Interviewer: The target is a TIGR02444 family protein from a Cellvibrionales bacterium.

Target sequence: MNSLWSFSLTLYRAEEVKQLCLELQEEAEIDVCLLLSLVWLGAKGTSLDRPTMISLYYSVARWQSLVTGRLRDYRLACHGSEDSPLKSIISRLKPRLYPILKALELNAEKATFWRINHFFQPAPRANSQLTIERQAVAIEHNLASYFALHPIDRPPRYKPEKISRILLNYLPE

Starting minibinder: MELSPSDEIYIFGLQEGVTDPEKFLEYAEELIEELEASNSSVTRDFRSAAEAIRDDDDDSPDEKVSRVIDLLIAFLE

A model of the two together, with the target as the first chain:
Amino acid sequence: MNSLWSFSLTLYRAEEVKQLCLELQEEAEIDVCLLLSLVWLGAKGTSLDRPTMISLYYSVARWQSLVTGRLRDYRLACHGSEDSPLKSIISRLKPRLYPILKALELNAEKATFWRINHFFQPAPRANSQLTIERQAVAIEHNLASYFALHPIDRPPRYKPEKISRILLNYLPE
Amino acid sequence: MELSPSDEIYIFGLQEGVTDPEKFLEYAEELIEELEASNSSVTRDFRSAAEAIRDDDDDSPDEKVSRVIDLLIAFLE
Repeated sequence: MNSLWSFSLTLYRAEEVKQLCLELQEEAEIDVCLLLSLVWLGAKGTSLDRPTMISLYYSVARWQSLVTGRLRDYRLACHGSEDSPLKSIISRLKPRLYPILKALELNAEKATFWRINHFFQPAPRANSQLTIERQAVAIEHNLASYFALHPIDRPPRYKPEKISRILLNYLPE
Repeated sequence: MELSPSDEIYIFGLQEGVTDPEKFLEYAEELIEELEASNSSVTRDFRSAAEAIRDDDDDSPDEKVSRVIDLLIAFLE
């Protein structure tokens, strides 16, 4: 089983996966790093219990609020987005800031993956009884637990079962 | 979020900088020097403010990174 970072990059290269993640992020404020990490754990046969899911969810939410989300807001303001709360500040920034802020945002997302991967040290063992059906069940379980914590006002467009079915087609070997 | 291999290569050395406030501060200082190349007072002022963030024992590492981001943006405007 690939590392969390390698696993996530492989999945995200598929256009269907990228589009699904961007739709969930834009329409339902889903954290893509957390989503892909929960898929990674499910692909290893790991179903998170509720206390672990809550701890993980809020750890990622804090990092997003303090770091990743703010970098994204600055980057979007540089790109000319009218929806950025930082538009007035950024409109005067030097033209070189967009690629730098994009780079910092990517590293903040990679740091999210590192935090999750470290949280599960030692890495979950591959189960010799692991089947595609068990992977699907574990992925669906993890996503359902995440969506149960999601804010009521912006429910995700896709149900965990459908997301699991789509992503199973792209799991790396 | 958008992930690609070229994005990873572009910023390969920033990984620990974002998660480690000391390394992020070093990167931010290098960035200020590059963007304000002829203005040593800007670089010196950034370093002084960054040391205050580094020494603030009330902040977690994540909060320090957040403050460095704000500092960086303020110095580049």

Designer: Every structure and effect on binding here is computed by a model, not measured.

Interviewer: What happens when the binder gets L3I and I69Y?

Designer: Computed binding goes down sharply. Loop residue L3 has no lasting contact, but I69, on helix 4, lies against the target's V67, L71 and Y74. Tyrosine may be too bulky for that greasy patch, though the variant has no reliable placement to confirm it.

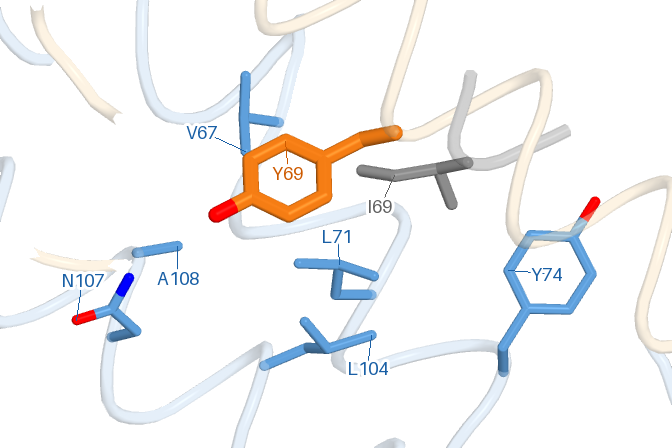
I69Y near the target's V67, L71 and Y74, with the old side chain gray, the new one orange and target residues blue. Dashes in these pictures mark polar contacts in a single prediction; a bond that most other predictions lack is treated as absent in the text.

Interviewer: How about V18I, V65I and I73A?

Designer: That ranks far lower, with no dependable pose. Originally, loop residue V18 touches the target's W63 and N107, while on helix 4, V65 meets target V67 and I73 meets target Y74, L93 and L101. Alanine would give up much of that last hydrophobic contact, a plausible but unisolated cause.

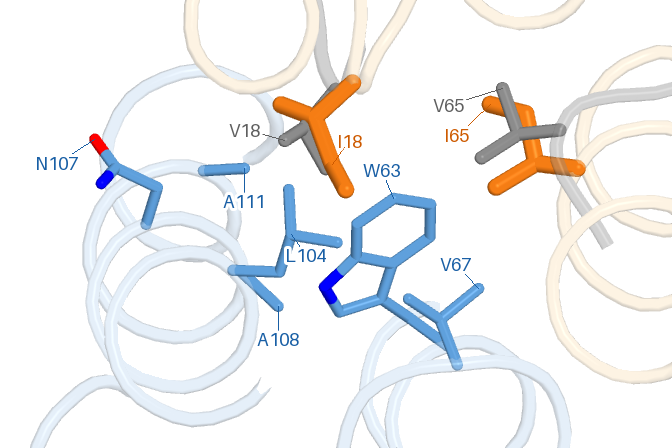
V18I and V65I beside the target's W63, V67 and N107.

Interviewer: And M1A, L3M and E34G?

Designer: The design ranks worse, and its placement becomes uncertain. Neither the opening loop's M1 and L3 nor helix 2's E34 holds onto the target to begin with, so contacts don't explain this. Glycine might loosen the helix.

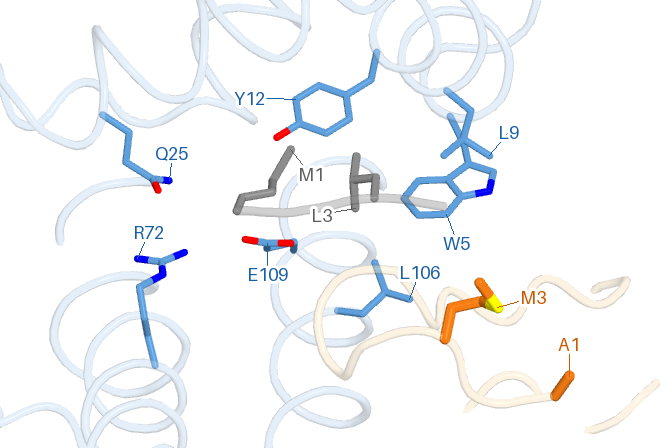
M1A and L3M, overlaid on the earlier pose, near the target's W5, L9 and Y12.

Interviewer: What do E2R, E8K and L14I do?

Designer: The modelled interface deteriorates badly, leaving no trustworthy pose. The binder's E2, in the opening loop, grazes target K102, and E8, on helix 1, grazes target L106 and K110. Positive charges could be repelled by those lysines. Loop residue L14 also changes shape where it rests on target N107.

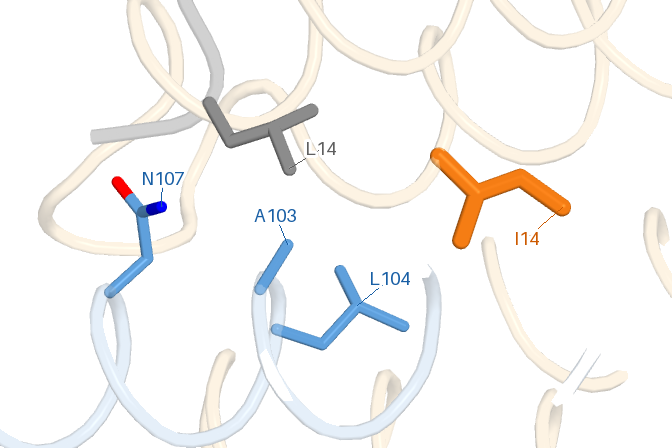
L14I, overlaid on the earlier pose, near the target's A103, L104 and N107.

Interviewer: Suppose two acids become amides, with E8Q and D70N.

Designer: That is expected to hurt a great deal. The binder's E8 is peripheral, but D70, on helix 4, forms a salt bridge with target R70 and a hydrogen bond with target Y74. Asparagine cannot supply the charge, which may be the problem, although the new arrangement is unresolved.

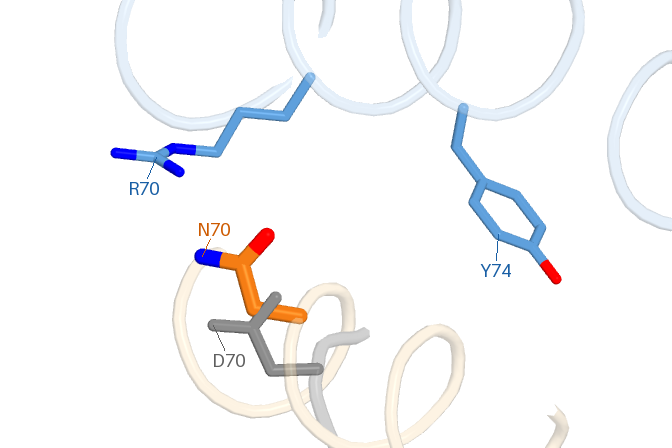
D70N with the target's R70 and Y74.

Interviewer: What about E2K with L76E?

Designer: Computed binding drops steeply, and the model cannot settle on a pose. The binder's L76, late in helix 4, leans on target L97, so glutamate puts a charge beside a hydrophobic side chain. Meanwhile, position 2 turns positive near target K102. Either could contribute.

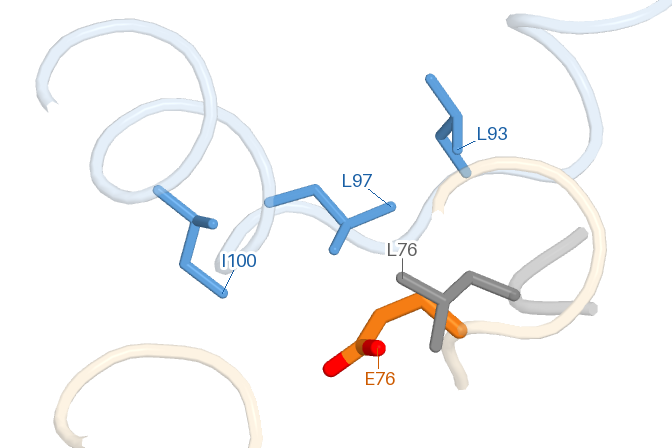
L76E near the target's L93, L97 and I100.

Interviewer: How do E8D and D62N fare?

Designer: They rank lower, without a clear placement. The binder's D62, on helix 4, sits against target W63 and pairs with target R115. Neutralizing it would remove that salt bridge, while the shorter aspartate at position 8 could weaken helix 1.

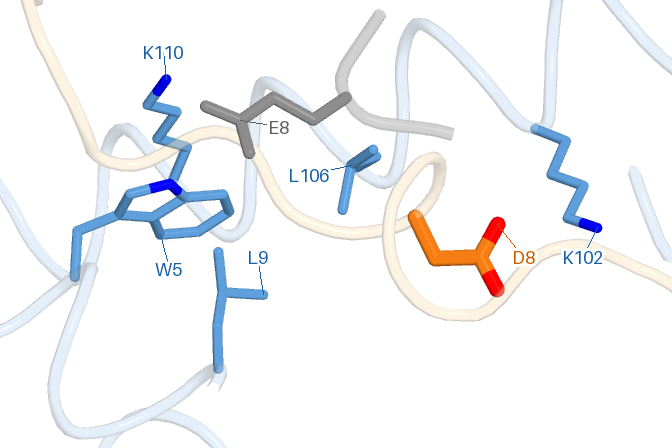
E8D, overlaid on the earlier pose, near the target's K102, L106 and K110.

Interviewer: Next come F24E and E77F.

Designer: These rank much worse. F24, on binder helix 2, touches target L104, and the terminal E77 pairs with target R92 and touches target L93. The edits put a charge at a hydrophobic contact and a ring at a charged one, but with no credible pose, I cannot say which matters.

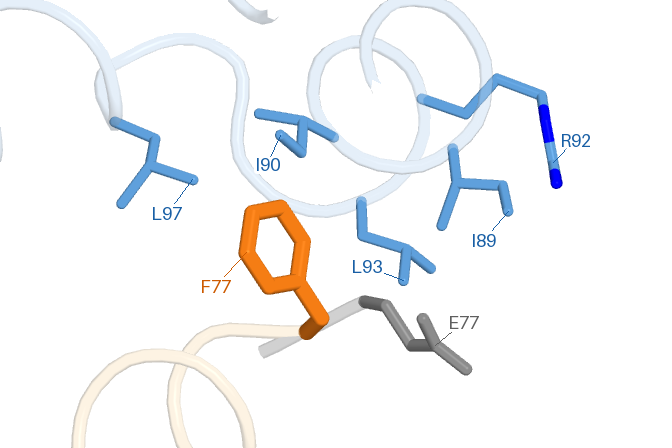
E77F near the target's R92, L93 and L97.

Interviewer: What follows from V18F, S66A and E77Q?

Designer: Computed binding goes up greatly, making this the best design so far. The binder's V18 reached only target W63 and N107, whereas F18 also reaches V67, L71, A108 and A111, suggesting that the ring fills a largely hydrophobic hollow. On helix 4, A66 gives up serine's hydrogen bonds to target L66 and R70 but still rests against L66. Q77 trades the salt bridge with target R92 for a backbone hydrogen bond to target K94. The binder's F24 and Y27 leave target L104, so those contacts seem dispensable here. All three edits carry forward and share the credit.

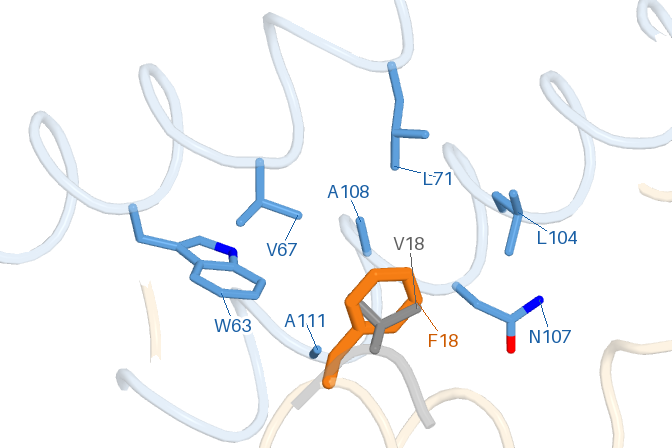
V18F among the target's W63, V67, L71, N107, A108 and A111.

Interviewer: From there, what about S60W, D62Y and A66Y?

Designer: The modelled interface deteriorates severely, and no pose is convincing. The binder's loop residue S60 only brushes target R62, D62 pairs with target R115, and A66 lies against target L66. Large rings may crowd this edge, and the salt bridge would be lost.

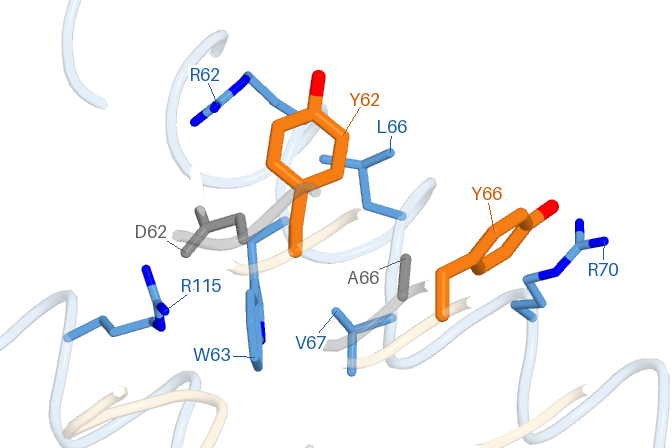
D62Y and A66Y, overlaid on the earlier pose, near the target's W63, L66 and R115.

Interviewer: And L31M, E36D and L76E?

Designer: The combination ranks below the best design so far. On binder helix 2, M31 engages target I100 more fully than leucine did. Loop residue D36 keeps the salt bridge to target R96 and adds one to K94. E76 also pairs with that lysine and still touches target L97, but loses a backbone hydrogen bond to R96. Elsewhere, binder F18 loses target L71. The contacts give no clear explanation, but extra salt bridges evidently don't guarantee a better prediction.

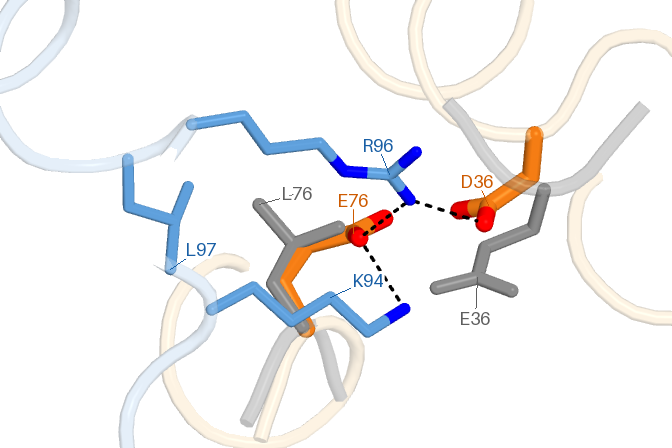
L76E and E36D with the target's K94, R96 and L97.

Interviewer: What happens with L14P and F18Y?

Designer: The pair is expected to help, and becomes the best design so far. The binder shifts, with P14 touching target W5 where leucine touched N107. Y18 keeps only target N107 from phenylalanine's broad set of neighbors. However, the binder's front end gains contacts: M1 hydrogen-bonds through the backbone to target Q25, D7 meets target L106, and E8 meets target Y12. Proline may shape the loop to favor this placement, though it isn't tested alone.

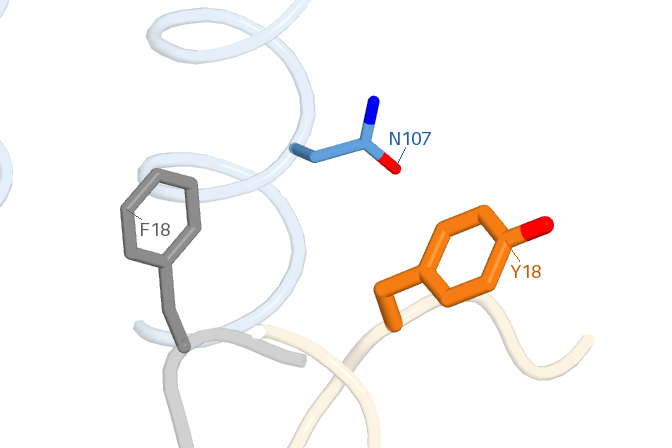
F18Y near the target's N107, with the old binder laid onto the new pose.

Interviewer: Then E16N, Y18F and V65I?

Designer: The modelled interface improves, so these edits carry forward. Restored F18 contacts target W63, V67, L104, N107 and A108, perhaps because a ring without a hydroxyl is easier to bury. Binder I65 touches target W63 and V67 just as valine did, and loop residue N16, like the glutamate, only skims target W114. The pose moves again. The front-end contacts just gained give way to binder M1 against target C33 and K110, plus a backbone hydrogen bond from binder E2 to K110. V65I also appeared in an earlier losing set, so a group's result cannot condemn each member.

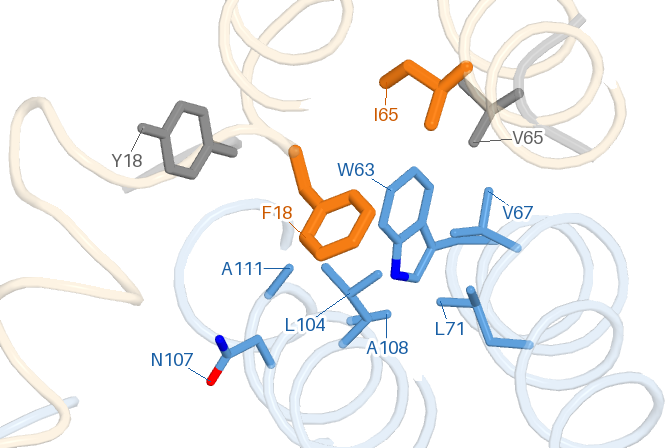
Y18F and V65I beside the target's W63, V67, L104 and N107.

Interviewer: How do L3M, D7T and E36D compare?

Designer: They rank far lower. By now the binder's L3 nestles among target W5, Y12, K110 and F113, and helix 1's D7 touches W5 and forms a salt bridge with K110. In the variant's altered pose, M3 lands on target P99 and I100, T7 and D36 have no stable partners, and binder M1 loses target Y12, V32 and C33. The front end appears to have become an anchor that these edits dislodge.

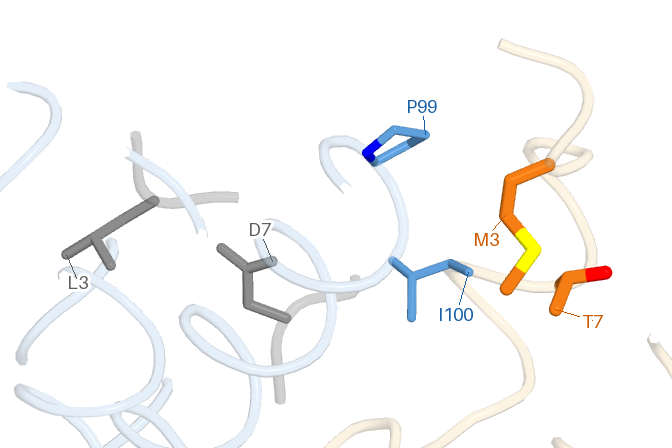
L3M and D7T, with the target's P99 and I100 drawn and the old binder laid onto the new pose.

Interviewer: What about E2P, E36R and I73V?

Designer: Computed binding goes down. The binder shifts, P2 loses the backbone hydrogen bond to target K110, and M1 slips off target Y12, C33 and K110. R36 replaces a salt bridge with a positive charge near target K94 and R96, probably a repulsive arrangement. The smaller V73 keeps target Y74 but swaps L101 for L93.

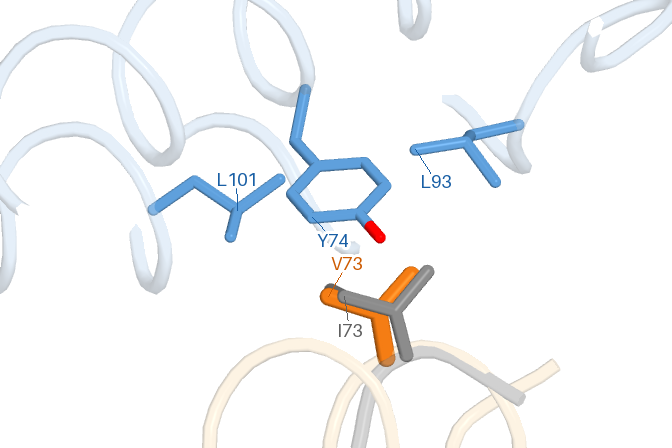
I73V with the target's Y74, L93 and L101.

Interviewer: And M1Q, Y27S and E63M?

Designer: That set ranks far worse. The binder's M1 had a backbone hydrogen bond to target Y12 and lay against V32, C33, E109 and K110, whereas Q1 makes only a backbone hydrogen bond to target Q25. On helix 2, S27 loses tyrosine's contact with target L104. Helix 4's M63 gains a firmer contact with target L66, and new contacts appear elsewhere, but binder E2 and L3 let go of target K110. Polar glutamine may suit methionine's partly hydrophobic site poorly.

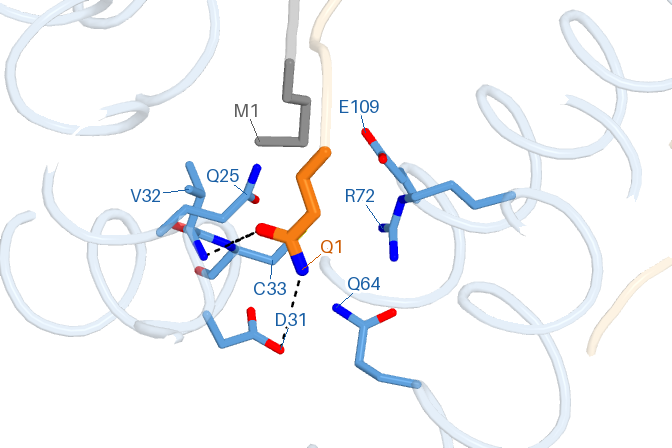
M1Q near the target's Q25, V32, C33 and E109, with the old binder laid onto the new pose.

Interviewer: Which design comes out best overall?

Designer: The one carrying L14P, E16N, V18F, V65I, S66A and E77Q. It ranks far above the start, with a confidently predicted interface.

Its sequence is: MELSPSDEIYIFGPQNGFTDPEKFLEYAEELIEELEASNSSVTRDFRSAAEAIRDDDDDSPDEKIARVIDLLIAFLQ

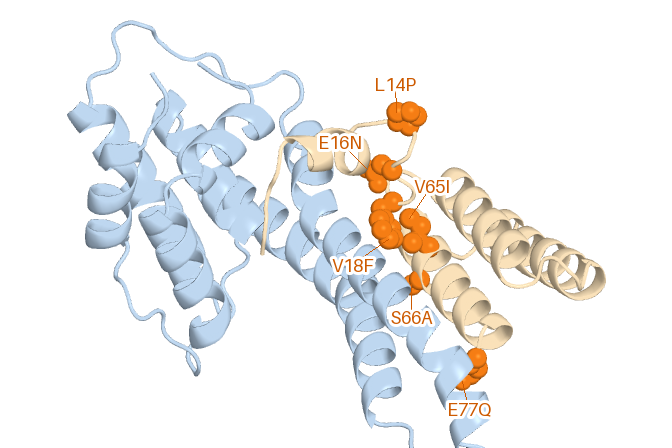
The whole final complex, with the target pale blue, the binder pale orange and side chains that differ from the start as orange spheres.

Interviewer: What does this target want from a binder?

Designer: The predictions favor hydrophobic coverage with well-placed acids, though grouped edits leave individual contributions uncertain. Binder position 18 suits phenylalanine, against target W63, V67 and L104, with proline at 14 in the same loop. Helix 4 suits isoleucines at 65, 69 and 73 and leucine at 76, following the target surface from W63 and V67 through Y74 to L97, with a small alanine at 66. At the front, binder M1 covers target V32 and C33, while L3, I11 and F12 gather around target W5 and F113.

The favored acids are binder D7, E36, D62 and D70, facing target K110, R96, R115 and R70, respectively. The predictions argue against removing those charges, placing positive residues near the target's lysines and arginines, shrinking I73, adding large rings at 62, 66 or 69, and making the hydrophobic anchors polar.